# Mutating a minibinder against a NUDIX hydrolase domain-containing protein

The target is a NUDIX hydrolase domain-containing protein from the Rhizobium/Agrobacterium group.

Target sequence: MLANDNKSPSGDLAREIAQAGAICYRRADDGRLEVLMVGSRRNGRWGVPKGHLAAGESSDLTASRESFEEAGVIGSVDRAVFGSFTYRKDSTPHRYHVAVHLLEVTGISDDYPEKTIRKKAWFPLDAAVTEASQPGLRALMVKLANSMRVPSF

Starting binder: MASPVDFLSRDRLRRYLRAAERLLEEYRERRERIERGGEPSPADRRYLARAAQAERYLEELIAEARELLAQ

Here is the predicted structure of the unmutated complex.
């Protein structure tokens, strides 16, 4: 069963399904950003932690919860939506709409629900731009990279 | 960059603890809401099972973080 709570419109077979996820980032010692990516459960393609909103759950809380469940991430999630993307799976007519939040990582727990079923890795942000499997997610990684190249004076 | 063990500053450790506490509170609040409501849906039952596991992990890491801050 897919999420069909406050975020899902009423629907037919080809529904838009609400999800949220996080770009989980940290600063390396040299000041460059790194992002923590997870492999999809089915084929291991790289993406961000994400999932369906629970009943009454805001997208930032969903993003934080999924980041812990899928990657052990503990951090500060920005309440503002950074951006969004849609994707489809080959096996279903559904469109998935993912609200993406920035999450500053403060630590990684060694124990978490999906520890044994998803790979994870830290990528420099420029590598994350090419490694993210979903085109819309790559566009958000580019957006983040561009925001970091313009220093404030 | 700092590892949880290194905790380059106590401010980072405090932020880590606060973030973990907020997440645990959200799990507990949602579990209670579902359990006090009507009969849970199949999706709610799957959520509750994962939430129980996640709560245990968070309780343990919170206890560890508090112990480190007490040092």
């Amino acid at each position: 069963m897919l999420a069909n709570d406050n975020k899902s419109p009423s629907g037919d077979l080809a529904r838009e399904i609400a999800q949220a996820g996080a770009i989980c980032y940290r600063r390396a010692d040299d000041g460059r950003l790194e992002v923590l990516m997870v492999g999809s459960r089915r084929n291991g393609r790289w993406g961000v932690p994400k999932g369906h909103l629970a009943a009454g759950e805001s997208s930032d809380l969903t993003a934080s919860r999924e980041s812990f469940e899928e990657a052990g991430v503990i951090g500060s999630v920005d309440r503002a939506v950074f951006g969004s993307f849609t994707y489809r799976k080959d096996s279903t007519p559904h469109r998935y709409h993912v609200a993406v939040h920035l999450l500053e990582v403060t630590g990684i727990s060694d124990d978490y629900p999906e520890k044994t079923i998803r790979k994870k890795a830290w990528f420099p942000l420029d590598a994350a731009v090419t490694e993210a499997s979903q085109p819309g997610l790559r566009a958000l990684m580019v957006k983040l990279a561009n925001s970091m190249r313009v220093p404030s004076f | 960059m700092a590892s949880p063990v290194d905790f380059l500053s106590r401010d980072r450790l405090r932020r880590y603890l606060r973030a973990a506490e907020r997440l645990l509170e959200e799990y507990r609040e949602r579990r209670e809401r579902i359990e006090r409501g009507g009969e849970p849906s199949p999706a709610d039952r799957r959520y509750l099972a994962r939430a129980a596991q996640a709560e245990r992990y968070l309780e343990e890491l919170i206890a560890e973080a508090r112990e480190l801050l007490a040092q």

All structures and effects on binding described here come from computation, not from experiment.

## Step 1: L23->R

What happens when L23, in the binder's first helix, becomes arginine? Predicted affinity is far lower, so the starting design stays. Leucine rests against target R65 and F68, whereas with arginine the binder sits differently, hydrogen-bonding to the target's T106 backbone. A charge probably suits the original nonpolar contact poorly.

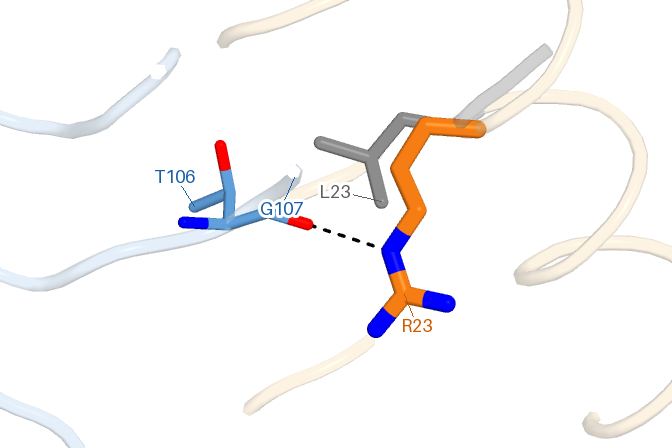
L23->R near target T106 and G107, with the old binder overlaid on the new pose (old side chain gray, new orange, target blue). Each close-up shows one of several predicted models, with close polar atoms joined by dashes; only those that persist from model to model count as bonds in the text.

## Step 2: Y27->H, R30->W, Q53->L

How do histidine, tryptophan and leucine fare here? They badly underperform in silico and are dropped. H27 still touches target R65 but loses tyrosine's hydrogen bond to E69. W30 trades a salt bridge with target E57 for a hydrogen bond, while L53 stays against target P113. Either lost interaction could contribute.

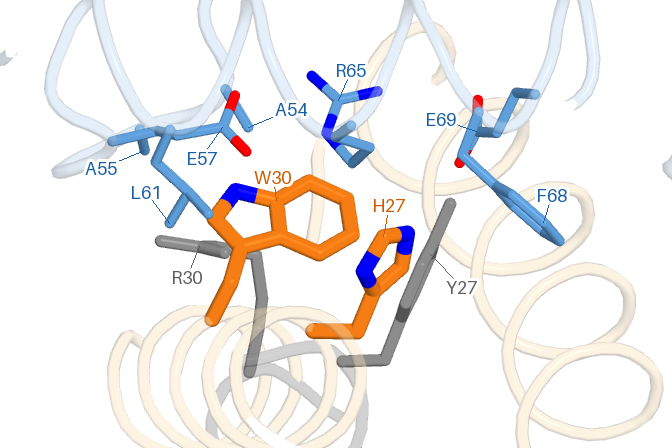
R30->W and Y27->H near target E57, R65 and E69.

## Step 3: Y27->F, R46->F, A54->I

What if these positions all become more hydrophobic? The variant is far less likely to bind, by the model, and is discarded. It cannot be placed reliably, so its contacts are unknown. Previously, Y27 hydrogen-bonds to target E69 and the small A54 touches target F68, where isoleucine might not fit.

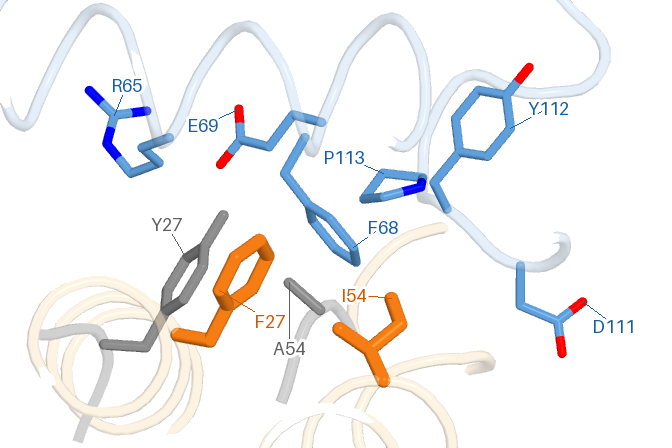
Y27->F and A54->I near target R65, F68 and E69.

## Step 4: A19->L, A20->I, E26->V, L58->Y

Suppose positions 19, 20 and 58 grow while 26 loses its charge? Predicted binding is greatly reduced, and nothing is kept. The original residues meet target G75, I74, L61 and F68, in sequence order. Crowding is conceivable, but the variant's placement is too uncertain to tell.

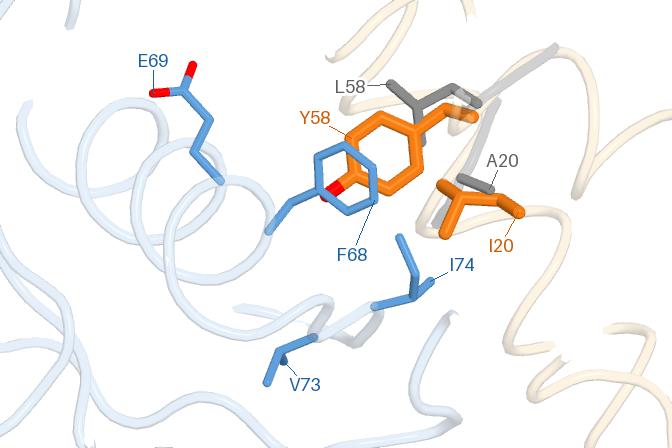
L58->Y and A20->I, overlaid on the earlier pose near target F68 and I74.

## Step 5: P4->S, E26->N, L61->V

What comes of a loop serine, plus asparagine and valine in the helices? Predicted binding is improved, making this the best design so far. Unlike proline, S4 hydrogen-bonds to target D110 and the I108 backbone, possibly anchoring the loop. N26 still lies against target L61, and binder V61 only grazes the surface. Their separate effects are unknown.

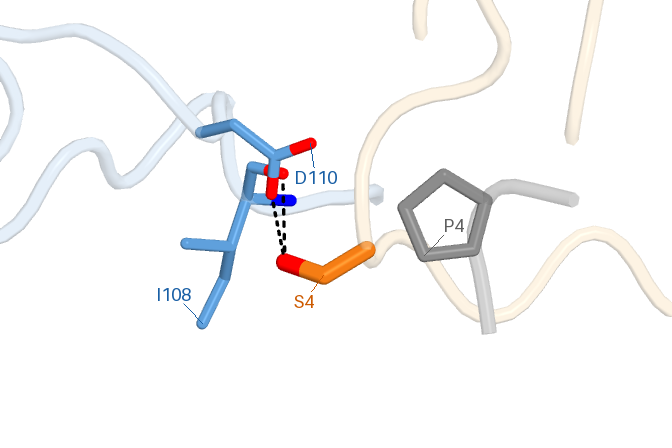
P4->S near target I108 and D110, with the old binder overlaid on the new pose.

## Step 6: L23->I

Does it matter whether position 23 holds leucine or isoleucine? Predicted binding is essentially unchanged, and leucine stays. I23 keeps touching target F68 and exchanges S64 and R65 for I74. Given the arginine result, nonpolar character seems more important here than branching.

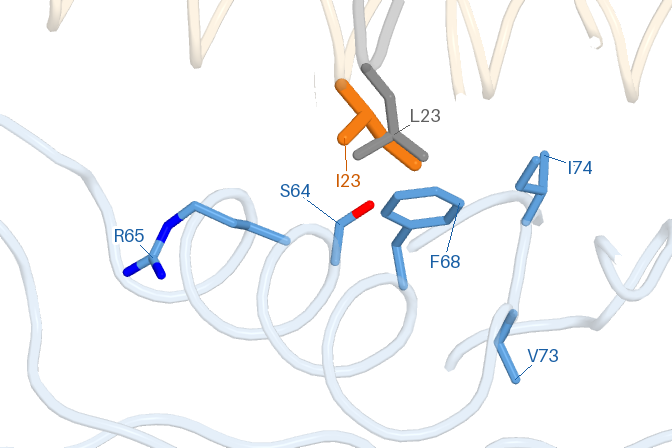
L23->I near target R65, F68 and I74.

## Step 7: S3->F, N26->R, Y57->E

What about a loop phenylalanine with new charges at 26 and 57? Predicted affinity is much lower, so the mutations are dropped. None of the new residues holds a steady contact. The loss of Y57's packing against target D111, Y112 and P113 is a plausible cause, though position 26 also leaves target L61.

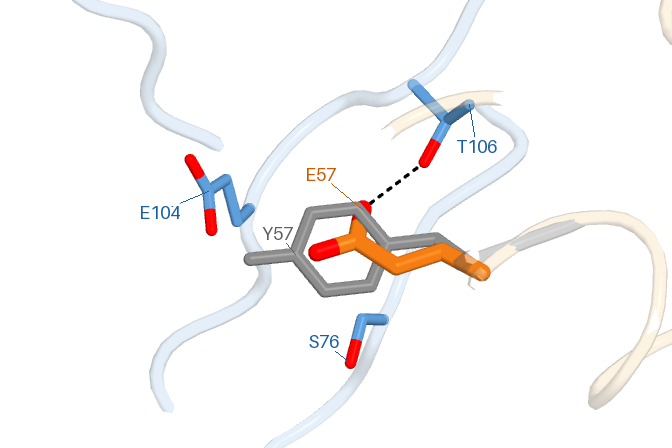
Y57->E with target S76, E104 and T106, the old binder overlaid on the new pose.

## Step 8: V5->I, L23->H, A54->M, V61->L

How does histidine at 23 do alongside larger nonpolar residues? This variant strongly underperforms in silico and is set aside. L23 and A54 both touch target F68 beforehand, so polarity or bulk may disturb that patch, but there is no dependable structure to confirm it.

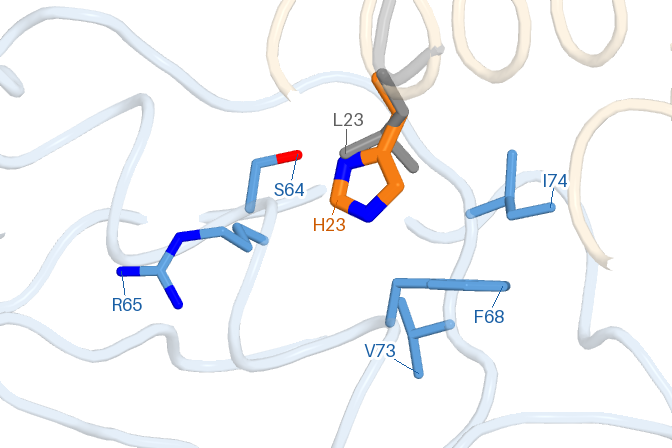
L23->H, overlaid on the earlier pose near target R65 and F68.

## Step 9: R50->Q

What does neutralizing binder R50 with glutamine do? Predicted affinity is about the same, and arginine remains. Salt bridges to target E69 and E114 give way to a hydrogen bond with E69, while contact with P113 persists. A neutral polar group apparently suffices.

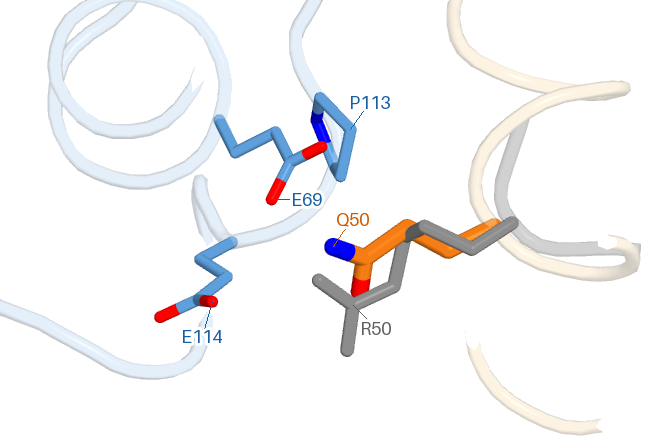
R50->Q near target E69, P113 and E114.

## Step 10: A19->Q

And glutamine in place of A19? It outperforms the best design so far in silico and is carried forward. Q19 preserves contact with target G75 and adds a hydrogen bond to T106, whose backbone now bonds to binder R12. These bonds to the target strand probably outweigh some packing lost nearby.

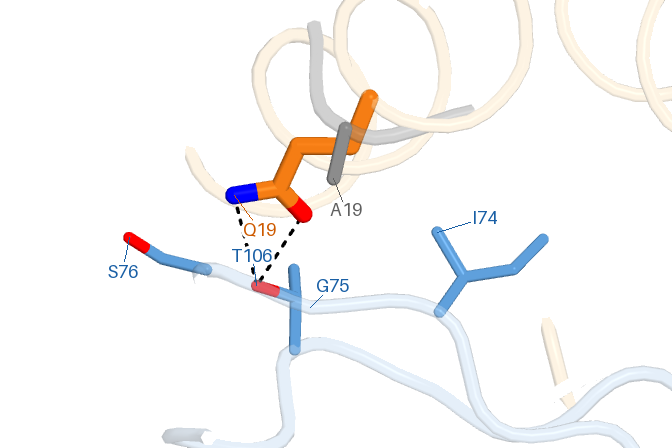
A19->Q near target G75 and T106.

## Step 11: L8->K, R12->P, Y27->F, R50->D

What follows when lysine, proline, phenylalanine and aspartate arrive together? Predicted binding is sharply reduced, and none is retained. P12 loses the hydrogen bond to target T106 and may distort the helix. F27 cannot hydrogen-bond to target E69, and D50 forfeits salt bridges to target E66 and E69. Any of these could hurt.

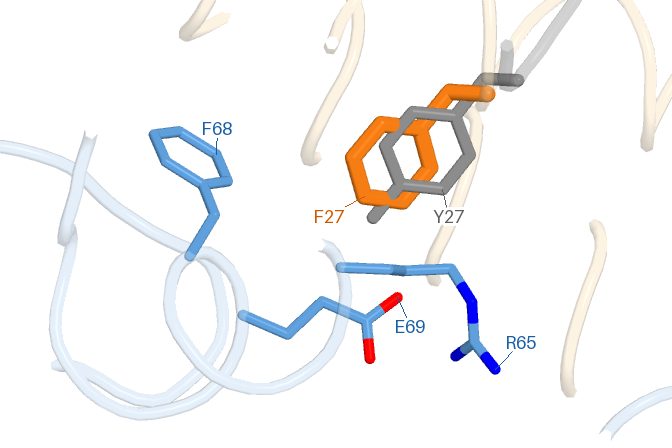
Y27->F near target R65, F68 and E69.

## Step 12: S4->F, Y16->F, Q19->F, Y57->E

What if phenylalanines at 4, 16 and 19 accompany glutamate at 57? By the model, the result is much less likely to bind, so it is discarded. No trustworthy arrangement emerges to explain why. The mutations do remove side chains that hydrogen-bond to target I108 and T106, along with Y57's ring.

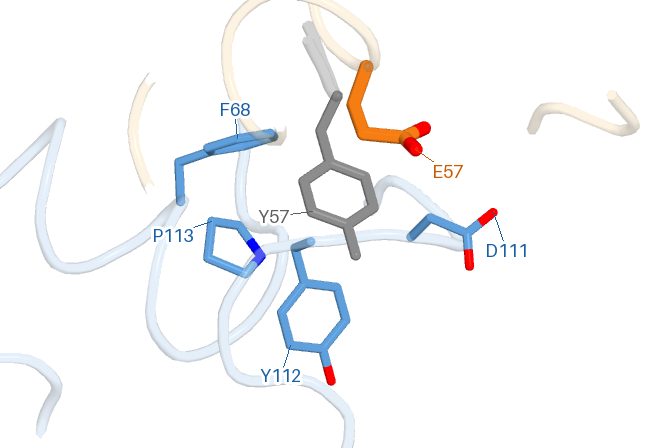
Y57->E near target F68, D111, Y112 and P113.

## Step 13: Y16->F, R30->V, Y47->F, E60->K

How does the binder fare with these tyrosines as phenylalanines, plus valine and lysine? Predicted affinity is higher, and this becomes the best design so far. F16 and F47 preserve their predecessors' packing. V30 touches target E57 without the former salt bridge, while K60 forms one with target D111, where E60 has no steady partner. That charge pairing may help, but it is not tested alone.

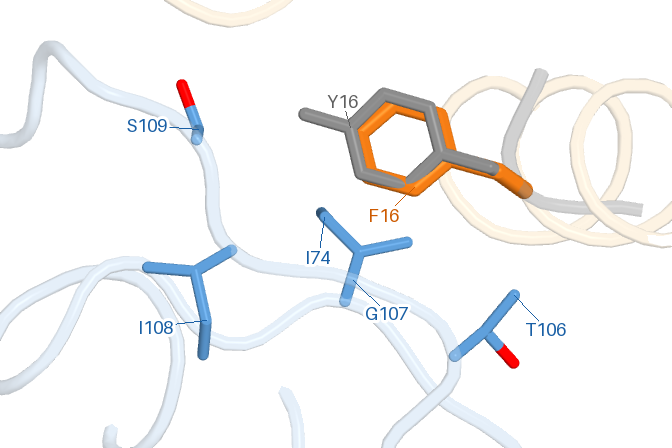
Y16->F near target I74, T106 and G107.

## Step 14: F16->L, Q19->T, R46->Y

What do smaller residues at 16 and 19 do, together with tyrosine at 46? Predicted binding is roughly unchanged, so they are not adopted. L16 still touches target I74 and T106, and T19 still hydrogen-bonds to T106. Binder positions 12 and 46 lose their contacts, perhaps offset by new packing against target F68 and I74.

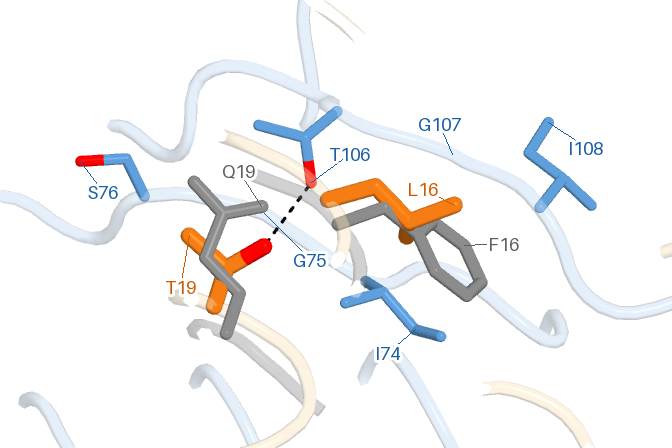
Q19->T and F16->L near target I74, G75 and T106.

## Step 15: N26->G, V30->R, Y57->E, V61->L

What if binder positions 30 and 61 revert while glycine and glutamate enter? The variant underperforms in silico and is dropped. G26 loses target E57 and L61, and R30 sits near the like-charged target R65. Binder E57 retains only target D111, while binder L61 settles against target S109. Lost packing and repulsion may both contribute.

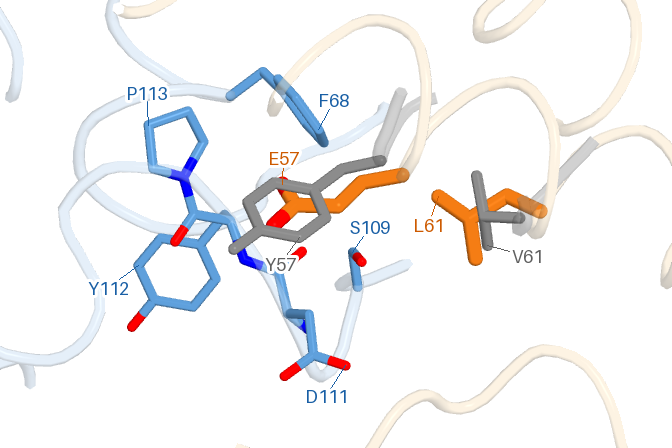
Y57->E and V61->L near target S109, D111, Y112 and P113.

## Step 16: F16->Y

Does restoring tyrosine at 16 make a difference? Predicted affinity stays about level, and phenylalanine is kept. Both rings lie against target I74, T106 and G107, suggesting that removing this hydroxyl contributes little to the gain in step 13.

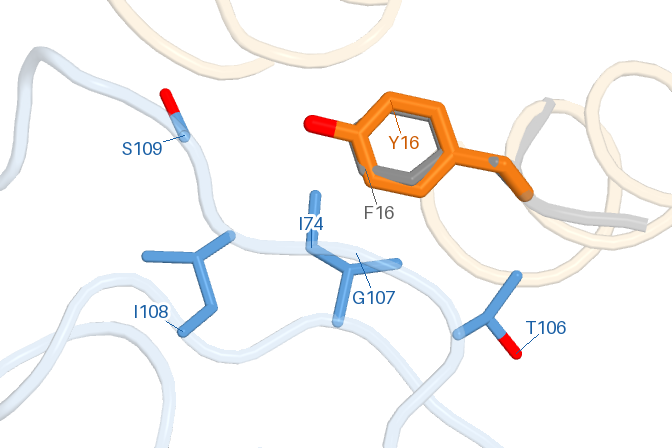
F16->Y near target I74, T106 and G107.

## The resulting design

The overall best comes from step 13, with predicted binding greatly improved over the start. It carries P4->S, Y16->F, A19->Q, E26->N, R30->V, Y47->F, E60->K and L61->V.

Final binder: MASSVDFLSRDRLRRFLRQAERLLENYREVRERIERGGEPSPADRRFLARAAQAERYLEKVIAEARELLAQ

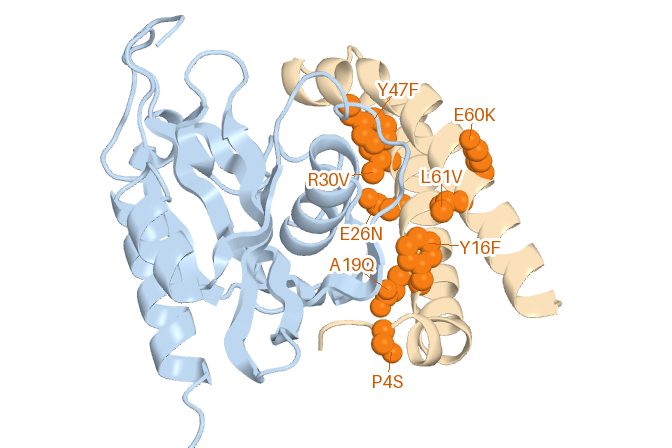
The final complex, with the target pale blue, the binder pale orange and mutated side chains as orange spheres.

## What does this target want?

The predictions favor a nonpolar center, with binder L23, A54 and L58 against target F68, and F16 and A20 against target I74. Position 23 accepts leucine or isoleucine, and 16 accepts phenylalanine or tyrosine.

Around that center, they favor polar partners: Q19 and R12 for target T106, Y27 and arginine or glutamine at 50 for target E69, and possibly K60 for target D111. Only A19->Q shows a predicted gain on its own. Binder Y57 supplies a ring against target D111, Y112 and P113.

The predictions disfavor arginine at 23. Glutamate at 57, aspartate at 50, proline at 12, replacements for Y27 and extra bulk at 20, 54 or 58 also look best avoided, though that evidence comes entirely from combined mutations.